Working a mixed patch: nanobody substitutions against a DUF7768 domain protein

How does one binder grip a surface that is greasy in one spot, charged in the next and nearly bare in a third? That is the problem posed by this site on the DUF7768 domain-containing protein from Gammaproteobacteria bacterium. A helix presents D86, M89, R90 and T93. Nearby loops add P79, G80 and E81 on one side and W99 and D101 on the other, and a glycine-rich tail offers mostly backbone. Every structure and every outcome here comes from computer prediction; nothing has been tested at the bench.

Target sequence: MRVFISGPYGDHNPKEVIAENVRKADKVARDLMAAGHLVYCPHTMSHGWEDDSRLTRERYLELDFSFLRFWAEGICRIPGESVGADAEMREATRLGLKWVDMPDVGQTNTQGPGDSIAGGIGG

The binder is a nanobody, a single antibody domain that makes contact largely through three loops, CDR1, CDR2 and CDR3. Residues are numbered sequentially along each chain.

Starting binder sequence: QVQLVESGGGLVQAGGSLRLSCAASRRTFNYMSIAWFRQAPGKEREFVAKIKGYDGKTTYGDSVKGRFTISRDKGKNTVYLQMDSLKPEDTAVYYCAAGFSQSSDTAEEEFDYWGQGTQVTVSS

Here is the predicted structure of the unmutated complex.
């Protein structure tokens, strides 16, 4: 399935938090690829572009929403507070995209139990 | 879109119990934070209880803590509000609300979808 990965990035967070969010999203992306999905991961696509003043916030949104609207069949939500990820979830719901569960760390798939998913995220 | 349907409201005597249900048409409901709010005539809408989608943590309004219990059945895409030891002041329209926000905030702005409401009336 073509899966859009949605989660906290760090628009106004310290660089350490941004790097951790990118690392988490990278792992999710690779695990979903290994499971036979195709992924778009905004975190790893634009990681390190933050200092290029020619690239506006609107341009990043345009890029990400193009994948969400015209490429994605499903969405995988990484836990954590994020206004941007919440907006992506609302748009994905409007588009009727399928929910794709977070991959487990060496465990069976869970249908959203808090304990297993919380432990799997490491966060 | 996510459609929320409340059920289980009605008339009950003080000291009695009711269980409200909130069901949704989409499996994404199981990852959403779900809350109950209530509004009595002439009053502002009040937070009652919340269950977070991802970690399942629960939060209660002070006026209902110890008497009301929120729970989730992921298999049925349903959230329940068990209301015990009901008082006349619990009389209100009860609304189910759902949102993708994963904050601990209980403000109405944290919820994207709202049900039509179900009436609960507690008689003396």
């Amino acid at each position: 399935m073509r899966v859009f990965i949605s989660g906290p990035y760090g628009d106004h967070n310290p660089k350490e938090v941004i790097a951790e969010n990118v690392r988490k999203a990278d792992k999710v992306a690779r695990d979903l690829m290994a499971a036979g999905h195709l992924v778009y991961c905004p975190h790893t696509m634009s990681h390190g572009w933050e200092d290029d003043s020619r690239l506006t916030r609107e341009r990043y949104l345009e890029l990400d929403f193009s994948f969400l609207r015209f490429w994605a069949e499903g969405i995988c939500r990484i836990p954590g507070e994020s206004v941007g990820a919440d907006a992506e979830m609302r748009e994905a719901t409007r588009l009727g995209l399928k929910w794709v569960d977070m991959p487990d760390v060496g465990q069976t798939n869970t249908q959203g139990p808090g304990d297993s998913i919380a432990g799997g995220i490491g966060g | 879109q996510v459609q929320l349907v409340e059920s289980g409201g009605g008339l009950v005597q003080a000291g009695g119990s009711l269980r409200l249900s909130c069901a949704a048409s989409r499996r994404t409901f199981n990852y959403m934070s779900i809350a109950w709010f209530r509004q009595a005539p002439g009053k502002e809408r009040e937070f009652v209880a919340k269950i977070k989608g991802y970690d399942g943590k629960t939060t209660y309004g002070d006026s209902v803590k110890g008497r009301f219990t929120i729970s989730r059945d992921k298999g049925k895409n349903t959230v329940y509000l068990q209301m015990d030891s009901l008082k006349p002041e619990d009389t209100a329209v009860y609304y189910c609300a759902a949102g993708f926000s994963q904050s601990s905030d209980t403000a109405e702005e944290e919820f994207d979808y709202w049900g039509q409401g179900t009436q609960v009336t507690v008689s003396s």

In the starting model, CDR3 supplies F100, which lies against D86, M89, R90 and T93 of the target, and D112, which forms a salt bridge with R90. Q102 and S103 sit by the G80 and E81 loop. From CDR1, T28 and Y31 cover W99, and Y31 also hydrogen-bonds to D101. Y54 in CDR2 rests on P79. Each trial below starts from the current lead, the best design so far.

Does K52->R, in CDR2, weaken or strengthen binding to the target? It strengthens it, by a large predicted margin, and R52 joins the current lead. Yet neither K52 nor R52 has a steady contact with the target. Both are positively charged, so the charge is kept. What changes is the pose: the binder's V2, R26 and M32 now rest on the target's W99, while T28 loses its hold there. The gain may come from this resettling, but the contacts don't show how the substitution causes it.

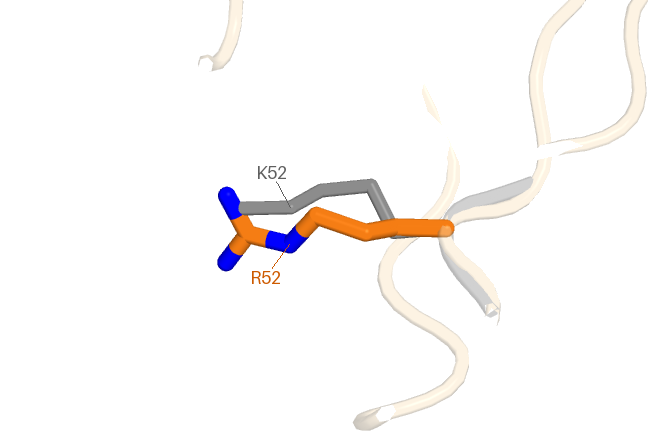
K52->R, with the old side chain in gray and the new one in orange; no target residue (these would be blue) is close enough to be drawn. The close-ups each come from a single predicted structure, whose polar contacts are dashed; only those that persist from model to model count as bonds in the text.

Is binding to the target preserved, improved, or reduced following R27->M + F100->K + S101->N? Reduced, and by a lot, in the prediction; the lead stays. In the lead, R27 of CDR1 pairs with the target's D101, and F100 of CDR3 covers D86, M89, R90, T93 and W99. S101 only grazes D86. The model can't place the variant reliably, so its new contacts can't be read. A likely factor is that M27 gives up a charge and K100 puts one where an aromatic ring had been, though the three changes can't be separated.

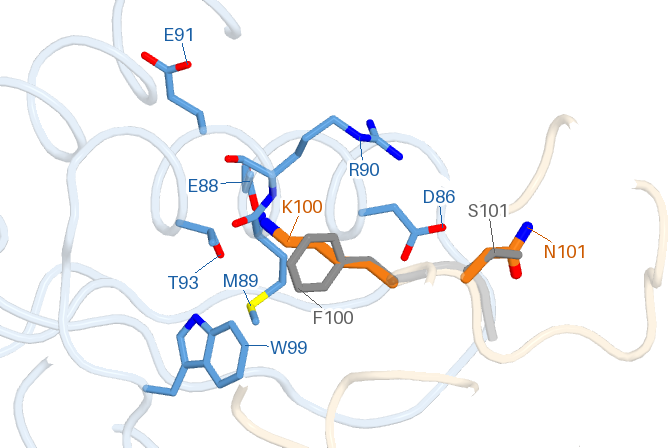
F100->K and S101->N, with target residues D86, M89, R90, T93 and W99 among those drawn.

Say whether Y31->I + F100->Y + Q102->R hurts or helps the binder's binding to the target. It hurts badly, according to the model, and the lead is unchanged. Y31 in CDR1 had lain against W99 and hydrogen-bonded to D101 and to the backbone of W99. Q102 in CDR3 had hydrogen-bonded to the backbone of G80. Again the variant has no dependable placement. Isoleucine has neither a ring nor a hydroxyl, which may be part of the loss; the shares of Y100 and R102 remain unknown.

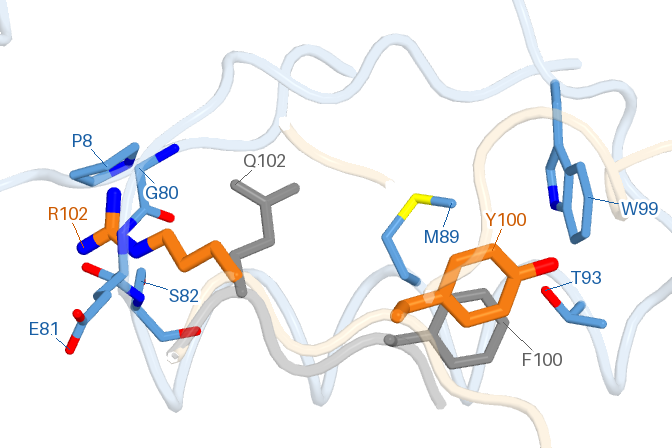
Q102->R and F100->Y, with target residues G80, E81, M89, T93 and W99 among those drawn.

Up, down, or flat: binding after D112->N, in CDR3? Down, with a large predicted drop, so D112 stays. This substitution stands alone, which makes it informative. D112 forms a salt bridge with the target's R90. Asparagine is close in size but has no charge, and the model no longer settles on a trustworthy pose. The inference is that the negative charge opposite R90 matters, beyond simply filling the space.

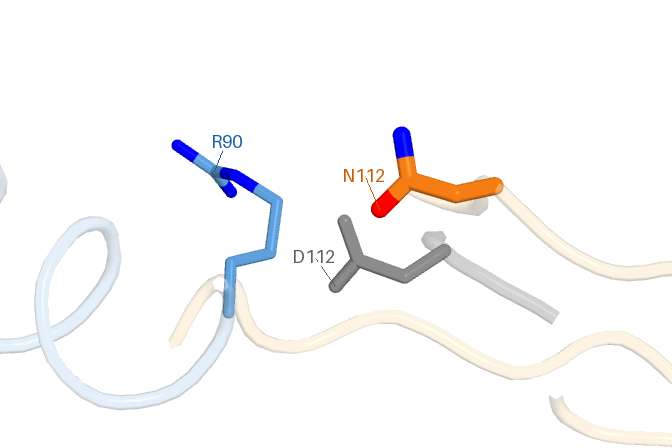
D112->N, with target residue R90 drawn.

Does K57->S + Q102->Y + S104->D weaken or strengthen binding to the target? It weakens it greatly in the prediction, and the lead holds. K57 in CDR2 has no steady contact before or after. In CDR3, Y102 touches more of the target than Q102 did, reaching R77, P79, G80 and E81, but the hydrogen bond to G80's backbone is gone. D104 brings a negative charge close to E81, which is also negative. Either change could contribute, and this trial can't divide the blame.

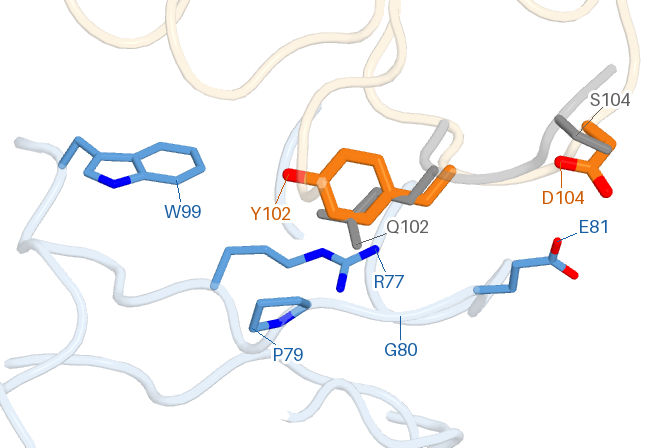
Q102->Y and S104->D, with target residues R77, P79, G80, E81 and W99 drawn.

Is binding to the target preserved, improved, or reduced following Y31->F + E110->K? Improved, by a clear predicted step, and both substitutions enter the lead. F31 gives up the hydrogen bonds Y31 made to D101 and to W99's backbone, but lies against M89, W99, V100 and D101. A ring without a hydroxyl may suit this largely nonpolar pocket. K110, in CDR3, has no steady target contact, just like E110 before it, so its share of the gain is unclear.

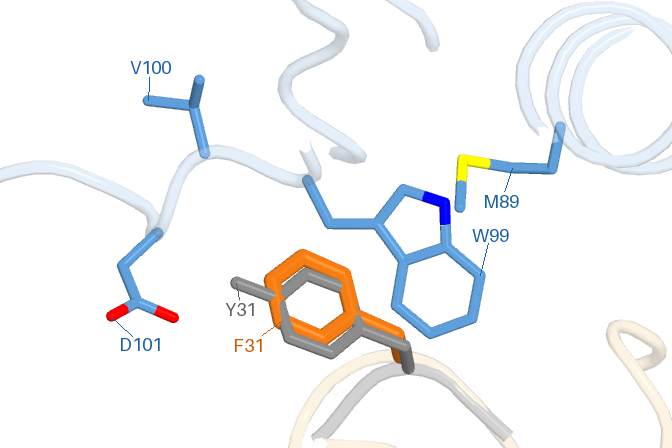
Y31->F, with target residues M89, W99, V100 and D101 drawn.

Say whether F31->W + Y54->N + Y113->H hurts or helps the binder's binding to the target. It hurts, with a large predicted loss, and the lead is kept. W31 still meets M89, W99 and D101 but no longer V100. In CDR2, N54 merely grazes P79, where Y54 had rested firmly, and in CDR3, H113 loses a slight touch on T93. The pose shifts too. Swapping a ring for a small polar side chain beside a proline is a plausible cost, but the trial doesn't isolate it.

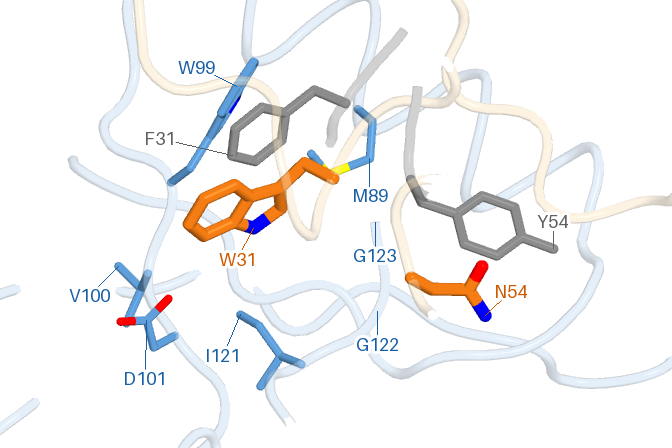
F31->W and Y54->N, with target residues M89, W99, V100 and D101 among those drawn.

Up, down, or flat: binding after R27->N + Q102->L + S104->H? Down, again by a large predicted amount, and the lead stands. N27 has no charge to pair with D101 and only skims W99. L102 sits against R77 but can't make a side-chain hydrogen bond to G80's backbone as Q102 did. H104 touches E81 as lightly as S104. The pose moves as well. Two polar links vanish together, which may explain the fall.

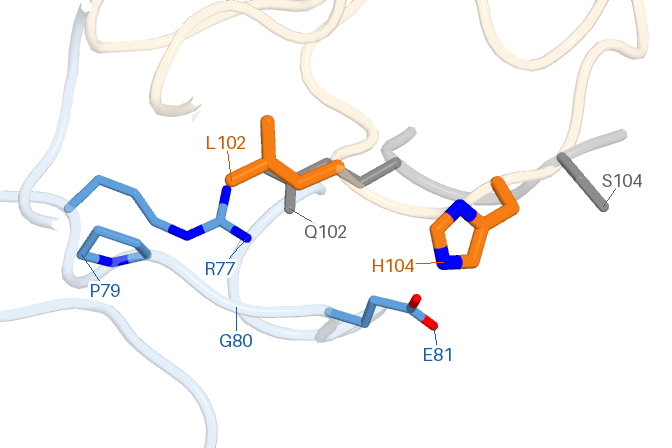
Q102->L and S104->H, with target residues R77, P79, G80 and E81 drawn.

Does F31->M + F100->I + Y113->N weaken or strengthen binding to the target? It weakens it heavily, the model predicts, and the lead remains. M31 reaches only W99, while I100 keeps M89, R90 and W99 but loses D86 and T93. N113 loses its faint touch on T93. The shifted pose gains a salt bridge from R52 to E81 and a hydrogen bond from S101 to D86, yet V2, Q102 and S103 lose contacts. Those new polar links evidently don't make up for the losses, perhaps because two aromatic rings are gone.

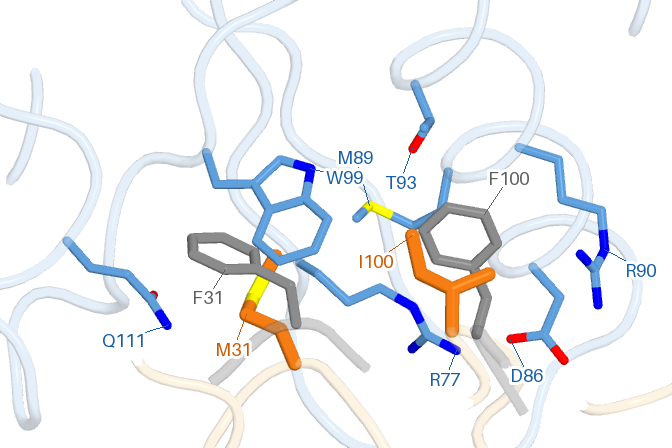
F100->I and F31->M, with target residues D86, M89, R90, T93 and W99 among those drawn.

Is binding to the target preserved, improved, or reduced following R26->Y + F100->N? Reduced, by a wide predicted margin, with no change to the lead. R26 in CDR1 had rested on W99, and F100 had covered the helix and W99. The variant can't be placed with confidence, so the new contacts are unknown. Asparagine is small and polar, a poor stand-in for phenylalanine on a nonpolar surface, but Y26 may share the responsibility.

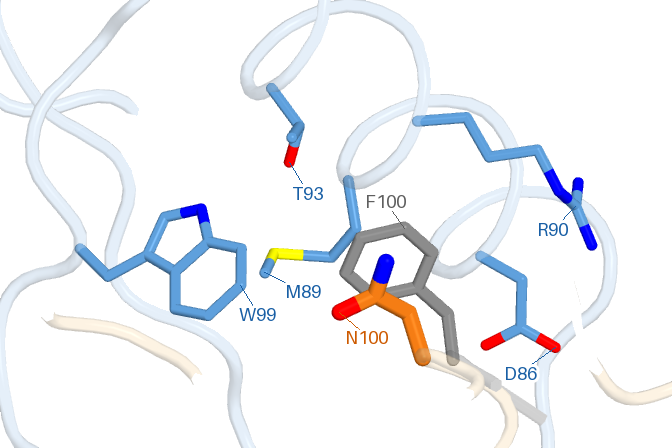
F100->N, with target residues D86, M89, R90, T93 and W99 drawn.

Say whether N30->H + Q102->T + S103->Y hurts or helps the binder's binding to the target. It hurts, and the predicted loss is large; the lead stays. H30 in CDR1 touches D101 as faintly as N30 did. T102 leaves G80 and hydrogen-bonds to D86 instead, while Y103 stays against E81. The pose shifts, and V2 and R26 lose W99 while F31 loses V100. The loosened contacts around W99 fit the result, though no single substitution can be blamed.

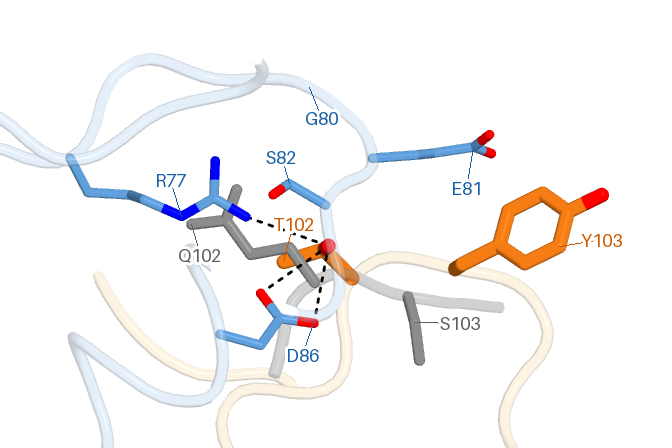
Q102->T and S103->Y, with target residues R77, G80, E81, S82 and D86 drawn.

Up, down, or flat: binding after N30->D + S103->E? Down, by a plain rather than a drastic predicted amount, so the lead is unchanged. D30 loses the light touch N30 had on D101. E103, in CDR3, places its negative charge near E81 and D86, both negative too. Repulsion there is a reasonable suspicion, but the two substitutions came together and the pose also moved.

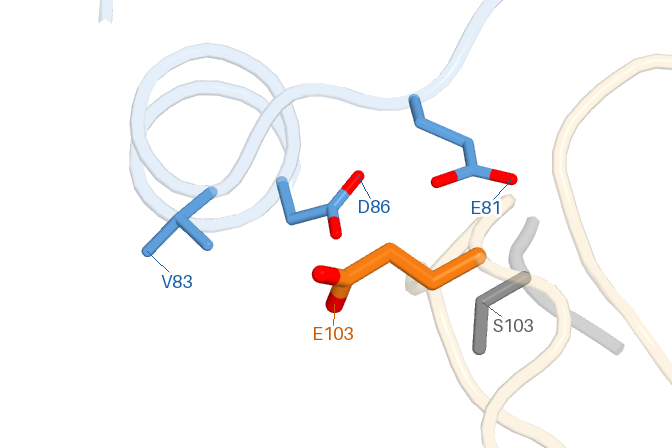
S103->E, with target residues E81, V83 and D86 drawn.

Does F100->P + D112->W weaken or strengthen binding to the target? It weakens it severely in the prediction, and the lead holds. The pair removes F100's broad cover over the helix and W99 along with D112's salt bridge to R90. No dependable pose comes back. Tryptophan can't supply the negative charge, which agrees with what D112->N showed alone; the effect of P100 can't be singled out.

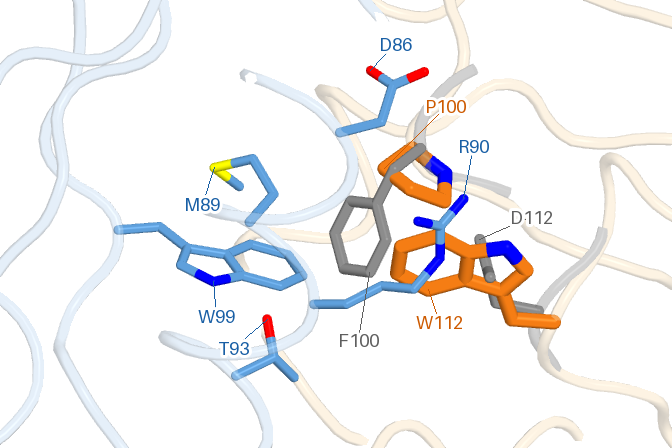
F100->P and D112->W, with target residues D86, M89, R90, T93 and W99 drawn.

Is binding to the target preserved, improved, or reduced following S104->D? Preserved: the prediction is about level, and S104 stays in the lead. Both side chains only graze E81, and the pose shifts a little. Here D104 is tested alone, and its negative charge does no visible harm. That makes it a less likely main culprit in the earlier trio with Y102, although that trio was built on an earlier lead.

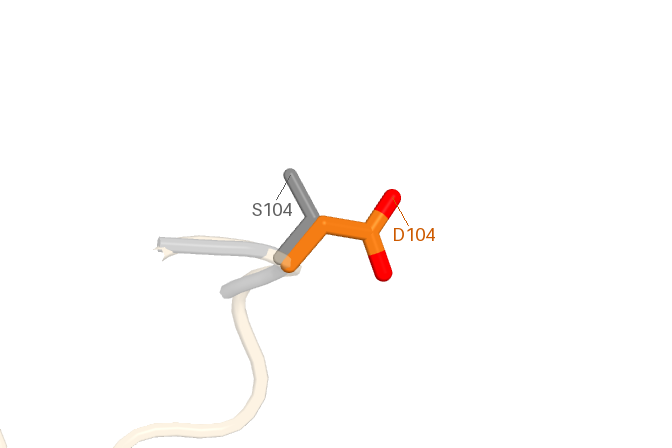
S104->D, with no target residue close enough to be drawn.

Say whether T28->A + F29->V + K57->S hurts or helps the binder's binding to the target. It helps, by a clear predicted step, and all three enter the lead. A28 brushes W99 as T28 did, V29 has no steady contact, and S57 just touches P113. The larger change is elsewhere: the pose shifts so that I51 rests on G114, and the backbones of G56 and R72 hydrogen-bond to that of G114. F31 loses M89. The new hold on the glycine-rich tail may account for the gain, but which substitution brings it about is not shown.

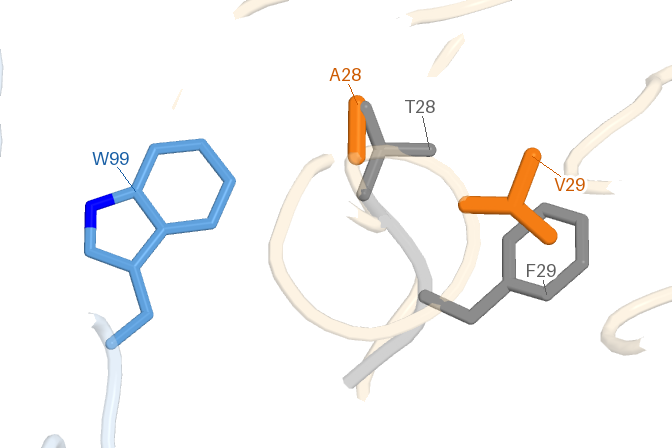
T28->A and F29->V, with target residue W99 drawn.

Up, down, or flat: binding after A28->V + F31->Y? Down, by a plain predicted amount, and the lead is kept. V28 rests more fully on W99, and Y31 regains a hydrogen bond to D101 but loses V100. Meanwhile V2 leaves W99, and I51 and G56 lose G114. The local gains don't offset these losses, perhaps because the bulkier V28 disturbs the fit, though Y31 may matter as well.

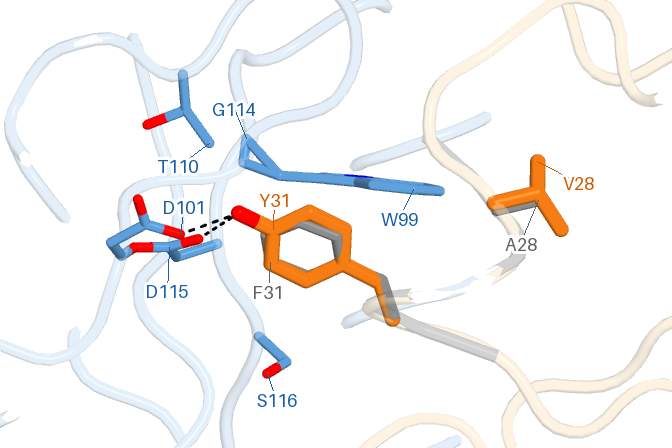
F31->Y and A28->V, with target residues W99, D101 and G114 among those drawn.

The best design of the run is the lead left standing, which carries K52->R, Y31->F, E110->K, T28->A, F29->V and K57->S and is predicted to bind far better than the start.

Final binder sequence: QVQLVESGGGLVQAGGSLRLSCAASRRAVNFMSIAWFRQAPGKEREFVAKIRGYDGSTTYGDSVKGRFTISRDKGKNTVYLQMDSLKPEDTAVYYCAAGFSQSSDTAEEKFDYWGQGTQVTVSS

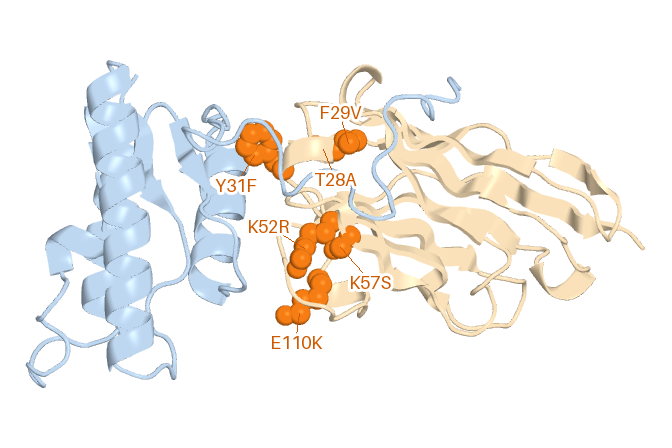
The whole final complex, with the target in pale blue, the binder in pale orange and the side chains that differ from the start as orange spheres.

What does this target want from a binder? The predictions favor a negative charge at 112 facing R90; this is the firmest contact lesson, since D112->N failed alone. They favor phenylalanine at 100, over D86, M89, R90, T93 and W99: lysine, tyrosine, isoleucine, asparagine and proline all appeared in losing trials, though always with partners. At 31, phenylalanine against W99 looks best, with the same caution about partners. Keeping R27 opposite D101, Q102 on G80's backbone and Y54 on P79 also looks wise, as no trial that changed them won.

Near E81 and D86, added negative charge is a risk at 103 but made little difference at 104. The glycine-rich tail seems to reward backbone contact, with small residues at 28 and 57 part of the one set that gained it. Finally, R52 helped without touching the target, a reminder that a substitution can act through the pose as a whole, for reasons the contacts don't reveal.